# Fitting a nanobody to a bacterial SET domain methyltransferase

A surface that mixes aromatic rings, charged groups and exposed backbone poses a chemical problem: a binder must cover the oily parts without stranding polar atoms away from water. Here that surface belongs to a bacterial SET domain-containing protein-lysine N-methyltransferase, and the binder is a nanobody. All structures and binding effects are computed, and none has been tested by experiment.

Target sequence: MALIVKKSQLPNAGKGLYTSTPIKKGAQVIEYLGEIINWKEYEKRVLENKDGYLFFINNKICIDAFPTPQHKARYANDAAGLSRVKGLKNNCDYEIVGKKCFIVSRRDIEAGEEIFVNYTKEYWDCVRYNIKHGFNKK

Starting nanobody: QVQLQESGGGLVQAGGSLRLSCTTSGFTGGPSLVSWFRQAPGEEREFVGRIIPGYDDTRYADSVKGRFTISRDNAKNTFYLQMNSLKTEDTAVYYCAAAAGSNLRLYWGQGTQVTVSS

Co-folded model of the target and the binder:
């Protein structure tokens, strides 16, 4: 097993995802595995405040990693989000290929590095906005 | 700089119509999902409807199906909730919510009040 889940280098980020082996630029690091759900179920999970691990696939299905903590991709953090450390930067992106979602490296990654994936500026703007206006209480 | 702003709420008589707007900006390529939710006083927030803009695919809650329609103006990144045949039970704060890209965490608007009087 080339990927390890342990405490993140980011303060207050909980667990993070690390590689034990080098990863070449452009490699598929890991598939974002989870429960395959339809959009009616997505809406229910949003209302239950369980929407933190949901990924768009197409107009029929989403992937939800919230109920599947055994799958490791959900533990990859964003180094450019709310919690930041000097010298830590995103090294991966999400990529949809057919009905699958992957974390893909944007550069060569050394053994022992934490996997940091870009959630996008838009995602963090939304998180910050929601916190400011009280929507993240639940 | 993602921005999400509802407008168009107000007081309307039962049987009337009202159009809510959700202006989106800062979404690269537009939002991947725009949803409407509502919350009446003392009740849980509930789903109203959503559009997946890339597929022009809409879905509505049973309680509003046939009365409410979601549409958009792609040139302005504005999404509309047309509410017809309004009932007093439609009285609620209406929230627009949107997702960016493939991650489906929702950016929530601040809400706009709709009050339907008999």
């Amino acid at each position: 097993m080339a990927l390890i889940v342990k405490k993140s280098q980011l303060p207050n980020a909980g667990k993070g995802l690390y590689t034990s082996t080098p990863i070449k630029k452009g490699a598929q690091v890991i598939e974002y595995l989870g429960e395959i759900i339809n959009w009616k179920e997505y809406e229910k999970r949003v209302l239950e405040n369980k929407d933190g691990y949901l990924f768009f696939i197409n107009n029929k299905i989403c992937i939800d990693a919230f109920p599947t903590p055994q799958h490791k991709a959900r533990y990859a953090n964003d180094a450019a989000g709310l919690s930041r450390v000097k010298g830590l930067k995103n090294n991966c992106d999400y990529e949809i290929v057919g009905k699958k979602c992957f974390i893909v490296s944007r550069r060569d990654i050394e053994a022992g590095e934490e996997i940091f994936v870009n959630y996008t500026k838009e995602y963090w703007d939304c998180v910050r906005y929601n916190i400011k206006h009280g929507f993240n209480k639940k | 700089q993602v921005q999400l702003q509802e407008s168009g709420g107000g007081l309307v008589q039962a049987g009337g119509s009202l159009r809510l707007s959700c202006t989106t900006s800062g979404f690269t390529g537009g939002p991947s999902l725009v949803s409407w939710f509502r919350q009446a006083p003392g009740e849980e927030r509930e789903f109203v409807g959503r559009i997946i803009p890339g597929y022009d695919d809409t879905r509505y809650a049973d309680s509003v199906k046939g009365r409410f329609t979601i549409s958009r103006d792609n040139a302005k990144n504005t999404f509309y909730l047309q509410m017809n045949s309004l009932k007093t039970e439609d009285t609620a704060v209406y929230y627009c919510a949107a997702a960016a890209g493939s991650n489906l965490r929702l950016y929530w608007g601040q809400g706009t009040q709709v009050t339907v009087s008999s």

Numbering is sequential along each chain, without an antibody scheme. Each variant is compared with its parent, the best design so far. Substitutions are always in the nanobody, whose variable loops are CDR1, CDR2 and CDR3.

## A100L and S102P

What do leucine and proline do in CDR3? Predicted affinity is about the same, so the starting design remains the parent. L100 loses alanine's contact with target E122. P102 gives up target I96 but still touches F55 and keeps the hydrogen bond between its backbone and that of F56.

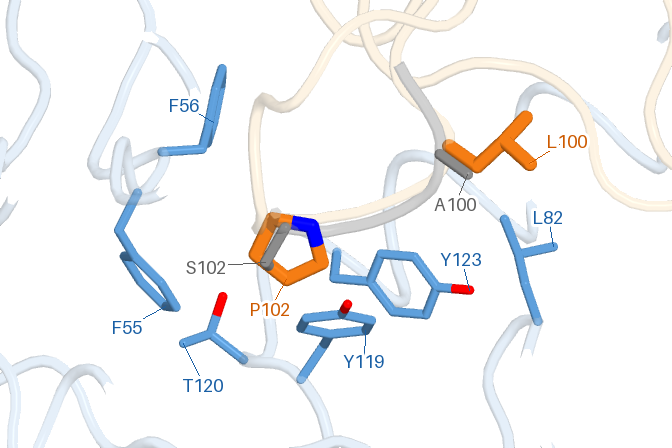
A100L and S102P near target F55, F56 and Y123, with the old binder overlaid on the new pose, old side chains gray, new ones orange and target residues blue. Each close-up shows one of several predicted models, with close polar atoms joined by dashes; the description keeps to bonds found in a majority of the models.

## I52Y and R105F

How do aromatic rings fare at these CDR2 and CDR3 positions? The variant comes out far behind in the prediction. I52 rests against target W39, F56 and N59, whereas tyrosine keeps only N59. F105 retains target Y123 and V127 and adds D51, C126 and K137. A poor fit at 52 is plausible, but neither substitution is tested alone.

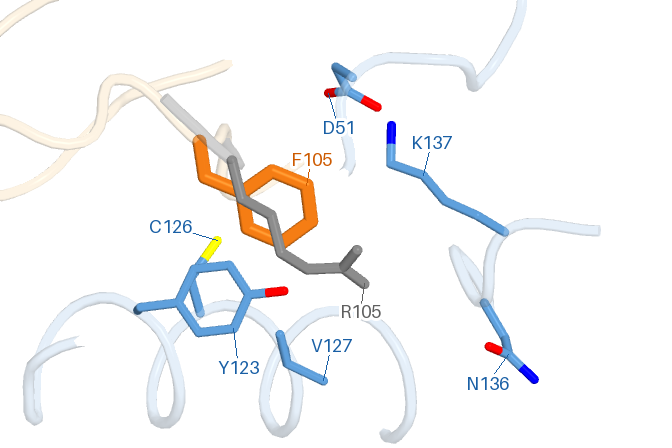
R105F beside target D51, Y123, C126, V127 and K137.

## R105P

What if proline replaces this CDR3 arginine? The prediction hardly moves, and the parent stays. Proline holds on to target Y123 and exchanges V127 for C126, while binder L104 loses its hydrogen bonds to target Y42 and L54. A positive charge at 105 appears dispensable.

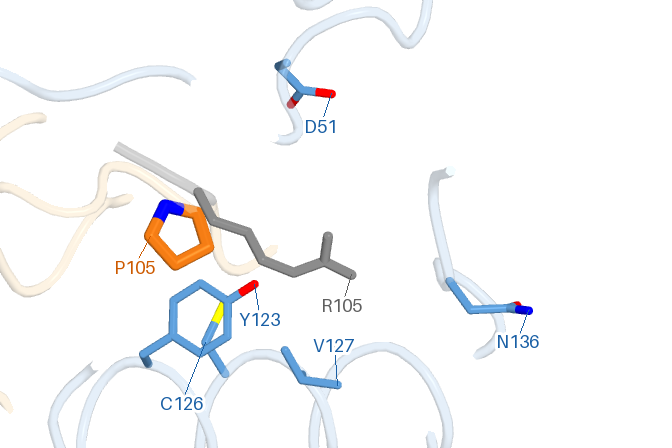
R105P near target Y123, C126 and V127.

## S102F

Does a large ring at CDR3 position 102 make a difference? By the model, binding is about as likely as before, so serine is kept. The ring touches target F55 and Y94 in place of F55 and I96. The backbone bond to target F56 persists, which may explain the tolerance.

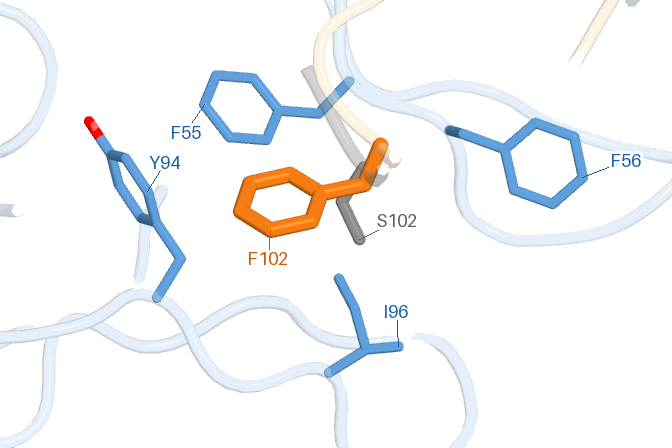
S102F with target F55, F56, Y94 and I96.

## L104W

What follows when this CDR3 leucine grows into tryptophan? Predicted affinity is lower. Leucine nestles among target W39, Y42, L54, F55, F56 and C62 and pairs its backbone with L54. Tryptophan keeps only W39, Y42 and F56, and binder R50 loses its salt bridge to target E43. The double ring is probably too bulky to settle into this hydrophobic pocket.

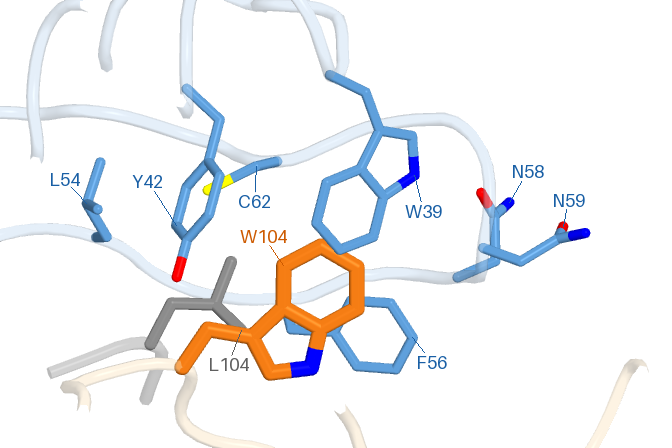
L104W among target W39, Y42, L54, F56 and C62.

## Y55Q

How does glutamine compare with tyrosine in CDR2? The substitution is predicted to destabilize the complex. Tyrosine lies against target F56, N58 and N59, but glutamine reaches only N59. A flexible, polar chain seems a poor replacement for the ring's broad face.

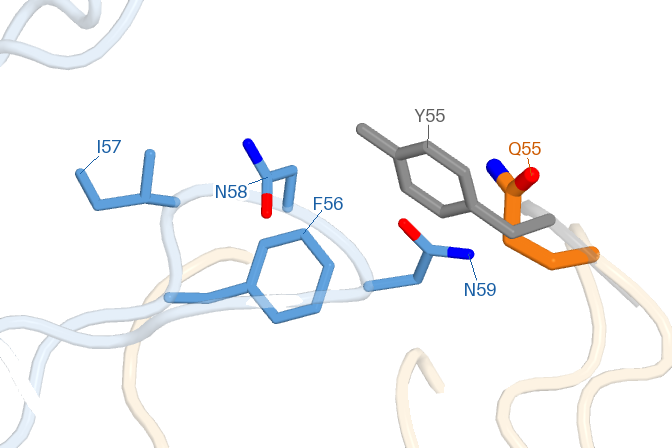
Y55Q alongside target F56, N58 and N59.

## G101N and L104D

What comes of placing an amide and an acid in CDR3? This variant is far less likely to bind, by the model. N101, like glycine, only grazes the target. D104 leaves the hydrophobic pocket for target E122 and the backbone of Y123, and binder I52 and Y55 both lose target F56. The cost of burying a charge is a likely cause, though N101 may contribute.

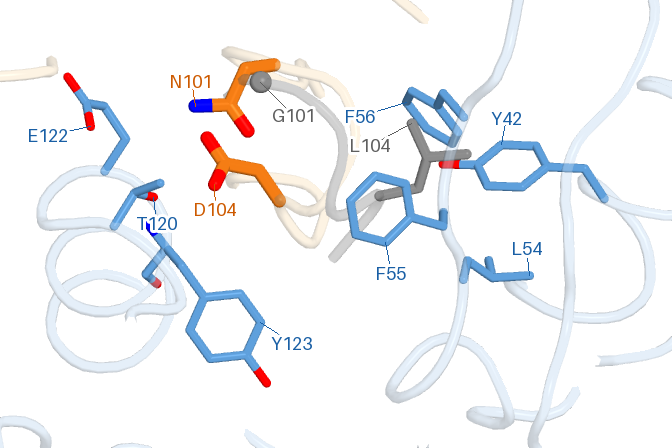
G101N and L104D with target Y42, L54, F56, E122 and Y123.

## S102A

Does removing this CDR3 serine's hydroxyl matter? Variant and parent are roughly level in the prediction, and the parent is retained. Alanine no longer leans on target F55 or I96, yet its backbone still bonds to F56. The hydroxyl seems to add little.

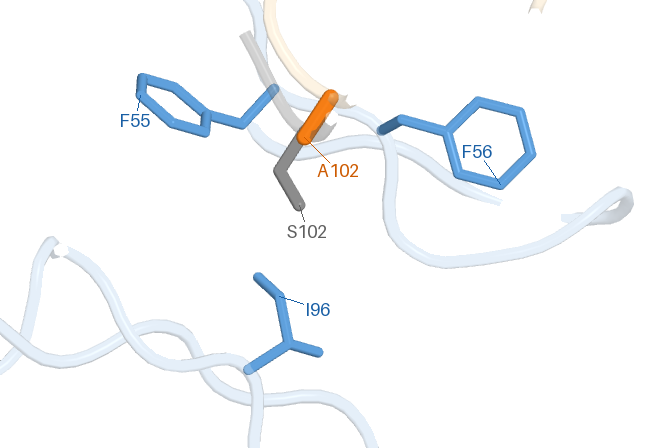
S102A next to target F55, F56 and I96.

## G101P and L104I

How does CDR3 respond to a proline and an isomer of leucine? The pair comes out behind in the prediction. P101 makes no lasting contact. I104 stays in the pocket but loses target F55 and the backbone pairing with L54. Either branching near the backbone or the loss of glycine's flexibility could distort the loop.

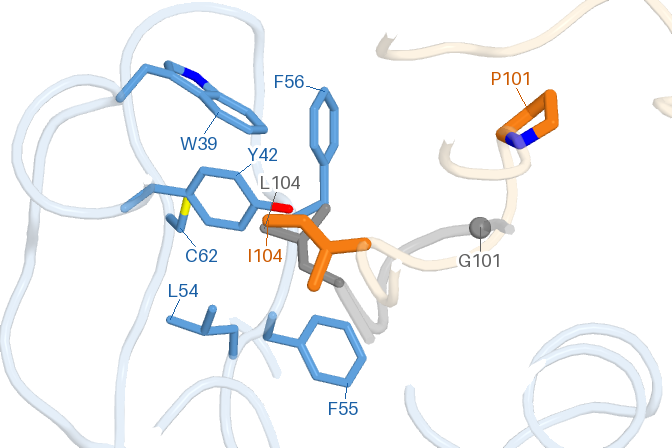
G101P and L104I with target W39, Y42, L54, F55 and F56.

## Y55F and S102L

What happens when CDR2 and CDR3 each become less polar? Predicted affinity is essentially unchanged, and neither substitution is adopted. Binder F55 keeps tyrosine's contacts with target F56, N58 and N59, suggesting that the ring does the work. L102 adds side-chain contact with target F56, while binder R50 loses its salt bridge to target E43. Opposing effects could be cancelling.

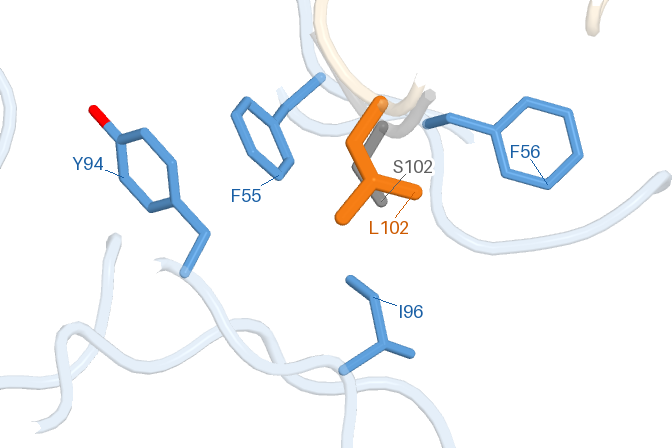
S102L beside target F55, F56, Y94 and I96.

## L33I and L106D

What is the effect of isoleucine in CDR1 with aspartate in CDR3? The variant comes out ahead in the prediction and becomes the parent. I33 touches target W39 and Y42 as leucine does, and neighboring binder S32 now meets target F56. D106 keeps target V46 and the backbone bond to N130, and adds a hydrogen bond to Y42.

There are apparent costs: the new acid lies near target D51, a like charge, and binder L104 loses target F55 and its own bond to Y42. The contacts do not settle which substitution supplies the gain.

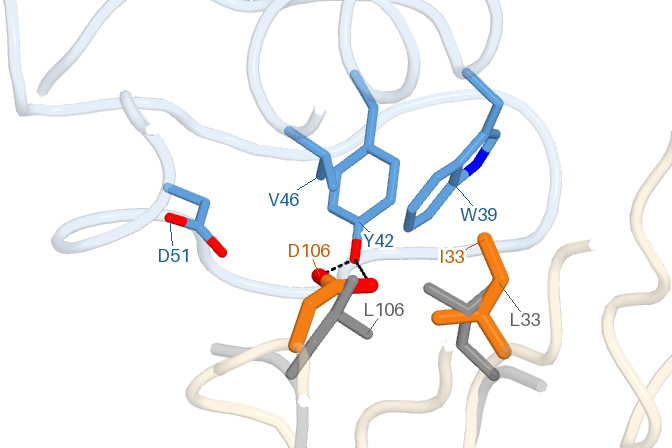
L33I and L106D near target W39, Y42, V46 and D51.

## I52V and S102G

What does trimming side chains in CDR2 and CDR3 do? Binding becomes far less likely, by the model. In the parent, I52 touches target W39, F56 and N59, while S102 engages target F55 and F56. The variant cannot be placed reliably, so its contacts are unknown. Reduced packing and a floppier loop are possible causes.

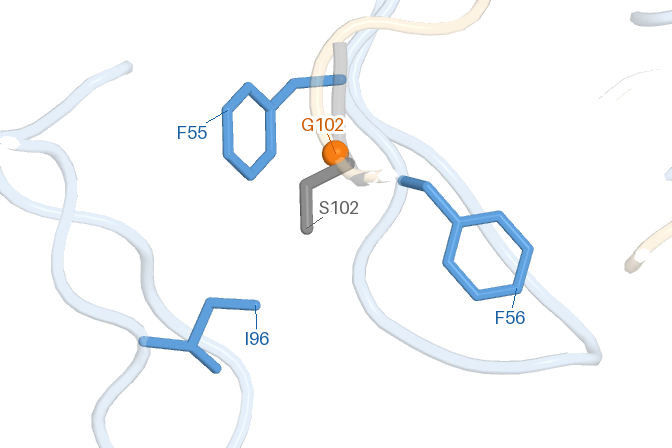
S102G with target F55, F56 and I96.

## S102I

How does isoleucine fare at CDR3 position 102? Predicted affinity is lower. The backbone bond to target F56 survives, while the side chain moves from target F55 to I96. Alanine also lacks that F55 contact without penalty in the earlier parent, so contacts alone do not explain the result. Bulk branching next to the backbone may be awkward here.

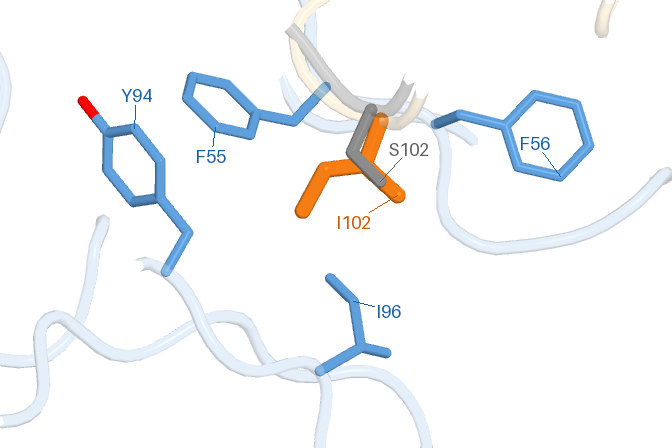
S102I near target F55, F56, Y94 and I96.

## N103R

What changes when this CDR3 asparagine becomes arginine? The substitution is predicted to stabilize the complex and is carried forward. Asparagine touches target F55 and Y123. Arginine keeps both, extends to Y94 and Y119, and hydrogen-bonds to Y94 and the backbone of G52. Its length and flat, positively charged tip probably suit a site that offers both aromatic rings and oxygen acceptors.

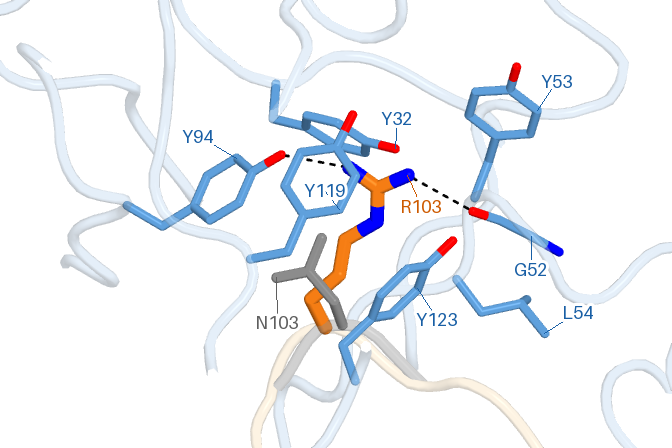
N103R among target G52, Y94, Y119 and Y123.

## R50F

What if a ring replaces this CDR2 arginine? The variant falls behind in the prediction. Phenylalanine touches target W39 and E43 but cannot form arginine's salt bridge with E43. That acid gains a hydrogen bond from binder S35, yet now sits near the like-charged binder D106. Binder Y55 also loses target F56. The new packing apparently fails to offset these costs.

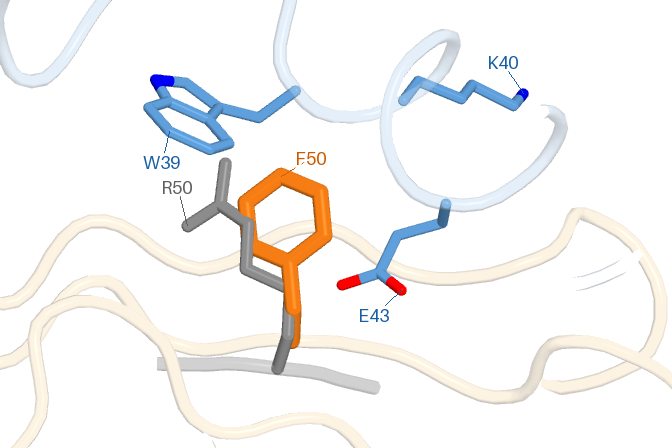
R50F beside target W39, K40 and E43.

## A100P and D106L

How does CDR3 fare with proline at 100 and leucine back at 106? Predicted affinity is higher, and both substitutions enter the parent. P100 keeps target E122 and adds C126. L106 retains target V46 and N130, giving up hydrogen bonds to Y42 and D51 but removing the like charge beside D51. Binder V2 and T28 gain hydrogen bonds to target D125 and E122, respectively. A stiffer loop, reduced repulsion or both may be responsible.

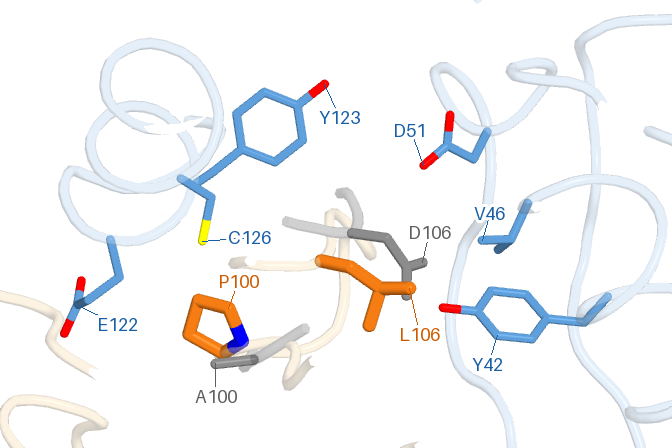
A100P and D106L with target Y42, V46, D51, E122 and C126.

## I33L and S102L

What do leucines do at these CDR1 and CDR3 positions? Together they are predicted to destabilize the complex. L33 still touches target W39 and Y42, and L102 adds packing against target F56 and I96. However, binder S32, R45 and R105 lose target F56, F135 and C126, respectively. The S32 contact arrives and leaves with I33, hinting that isoleucine helps position CDR1, although no variant isolates it.

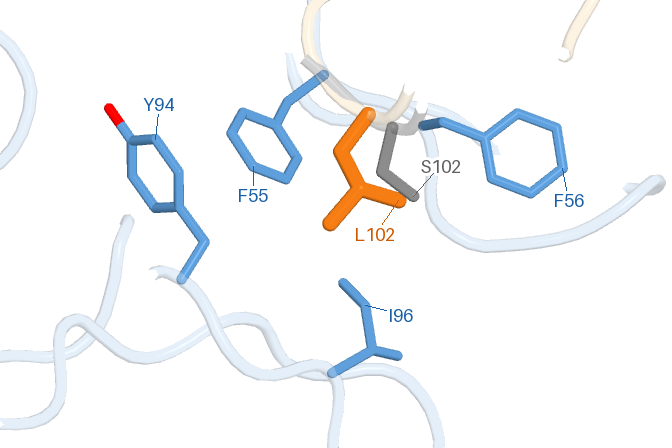
S102L alongside target F55, F56, Y94 and I96.

## T28S and L104D

What results from serine in CDR1 and aspartate in CDR3? The model rates this variant less likely to bind, so the parent stands. S28 keeps the hydrogen bond to target E122 and adds a backbone bond. D104 bonds to target Y42 and L54 but loses W39, F55 and F56, and binder R50 loses its salt bridge. Polar bonds probably cannot replace leucine's packing, though S28 may share responsibility.

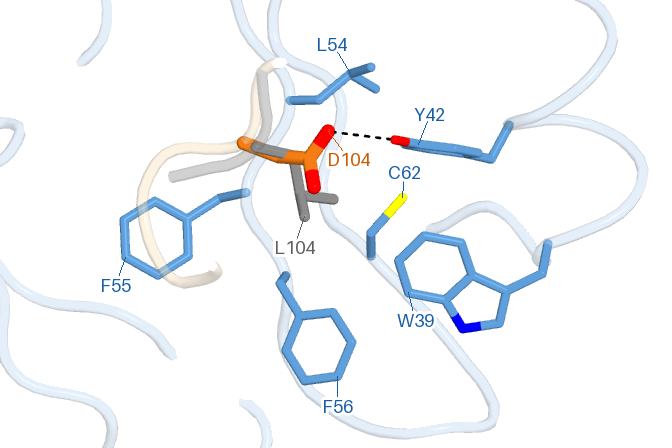
L104D among target W39, Y42, L54, F55 and F56.

## The design with L33I, A100P and N103R

The best design overall carries these three substitutions, with leucine restored at 106. Its predicted affinity is far higher than that of the starting nanobody, and its interface is modeled with confidence.

Final sequence: QVQLQESGGGLVQAGGSLRLSCTTSGFTGGPSIVSWFRQAPGEEREFVGRIIPGYDDTRYADSVKGRFTISRDNAKNTFYLQMNSLKTEDTAVYYCAAAPGSRLRLYWGQGTQVTVSS

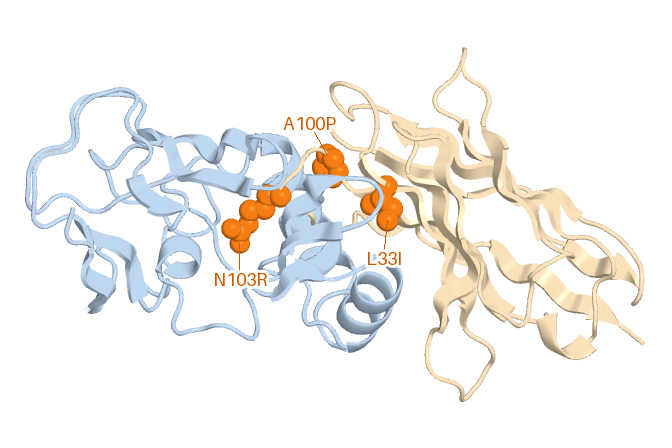
The whole final complex, with the target pale blue, the binder pale orange and the side chains of I33, P100 and R103 as orange spheres.

## What this target wants from a binder

The predictions favor a CDR3 that pairs its backbone with the target strand at L54 and F56, using binder positions 104 and 102. Leucine is preferred at 104, in the pocket lined by target W39, Y42 and F56. Arginine at 103, reaching among the target's tyrosines, is the only gain traced to a single substitution. Position 102 accepts several side chains, but no variant changing it beats serine. Binder I33, P100 and L106 belong to the favored combination, with their separate contributions unresolved.

In CDR2, the predictions favor an aromatic ring at 55, arginine at 50 opposite target E43 and, on evidence from paired substitutions, isoleucine at 52. Binder framework residues F37, R45 and W108 cover the target patch of V46, L47 and F135, though no variant tests them.

The predictions discourage tryptophan at 104, isoleucine at 102, glutamine at 55 and phenylalanine at 50. Pairs that put aspartate or isoleucine at 104, replace G101 or resize I52 also fall behind. Extra contacts at one position do not ensure higher predicted affinity, since contacts elsewhere can be lost in the same variant.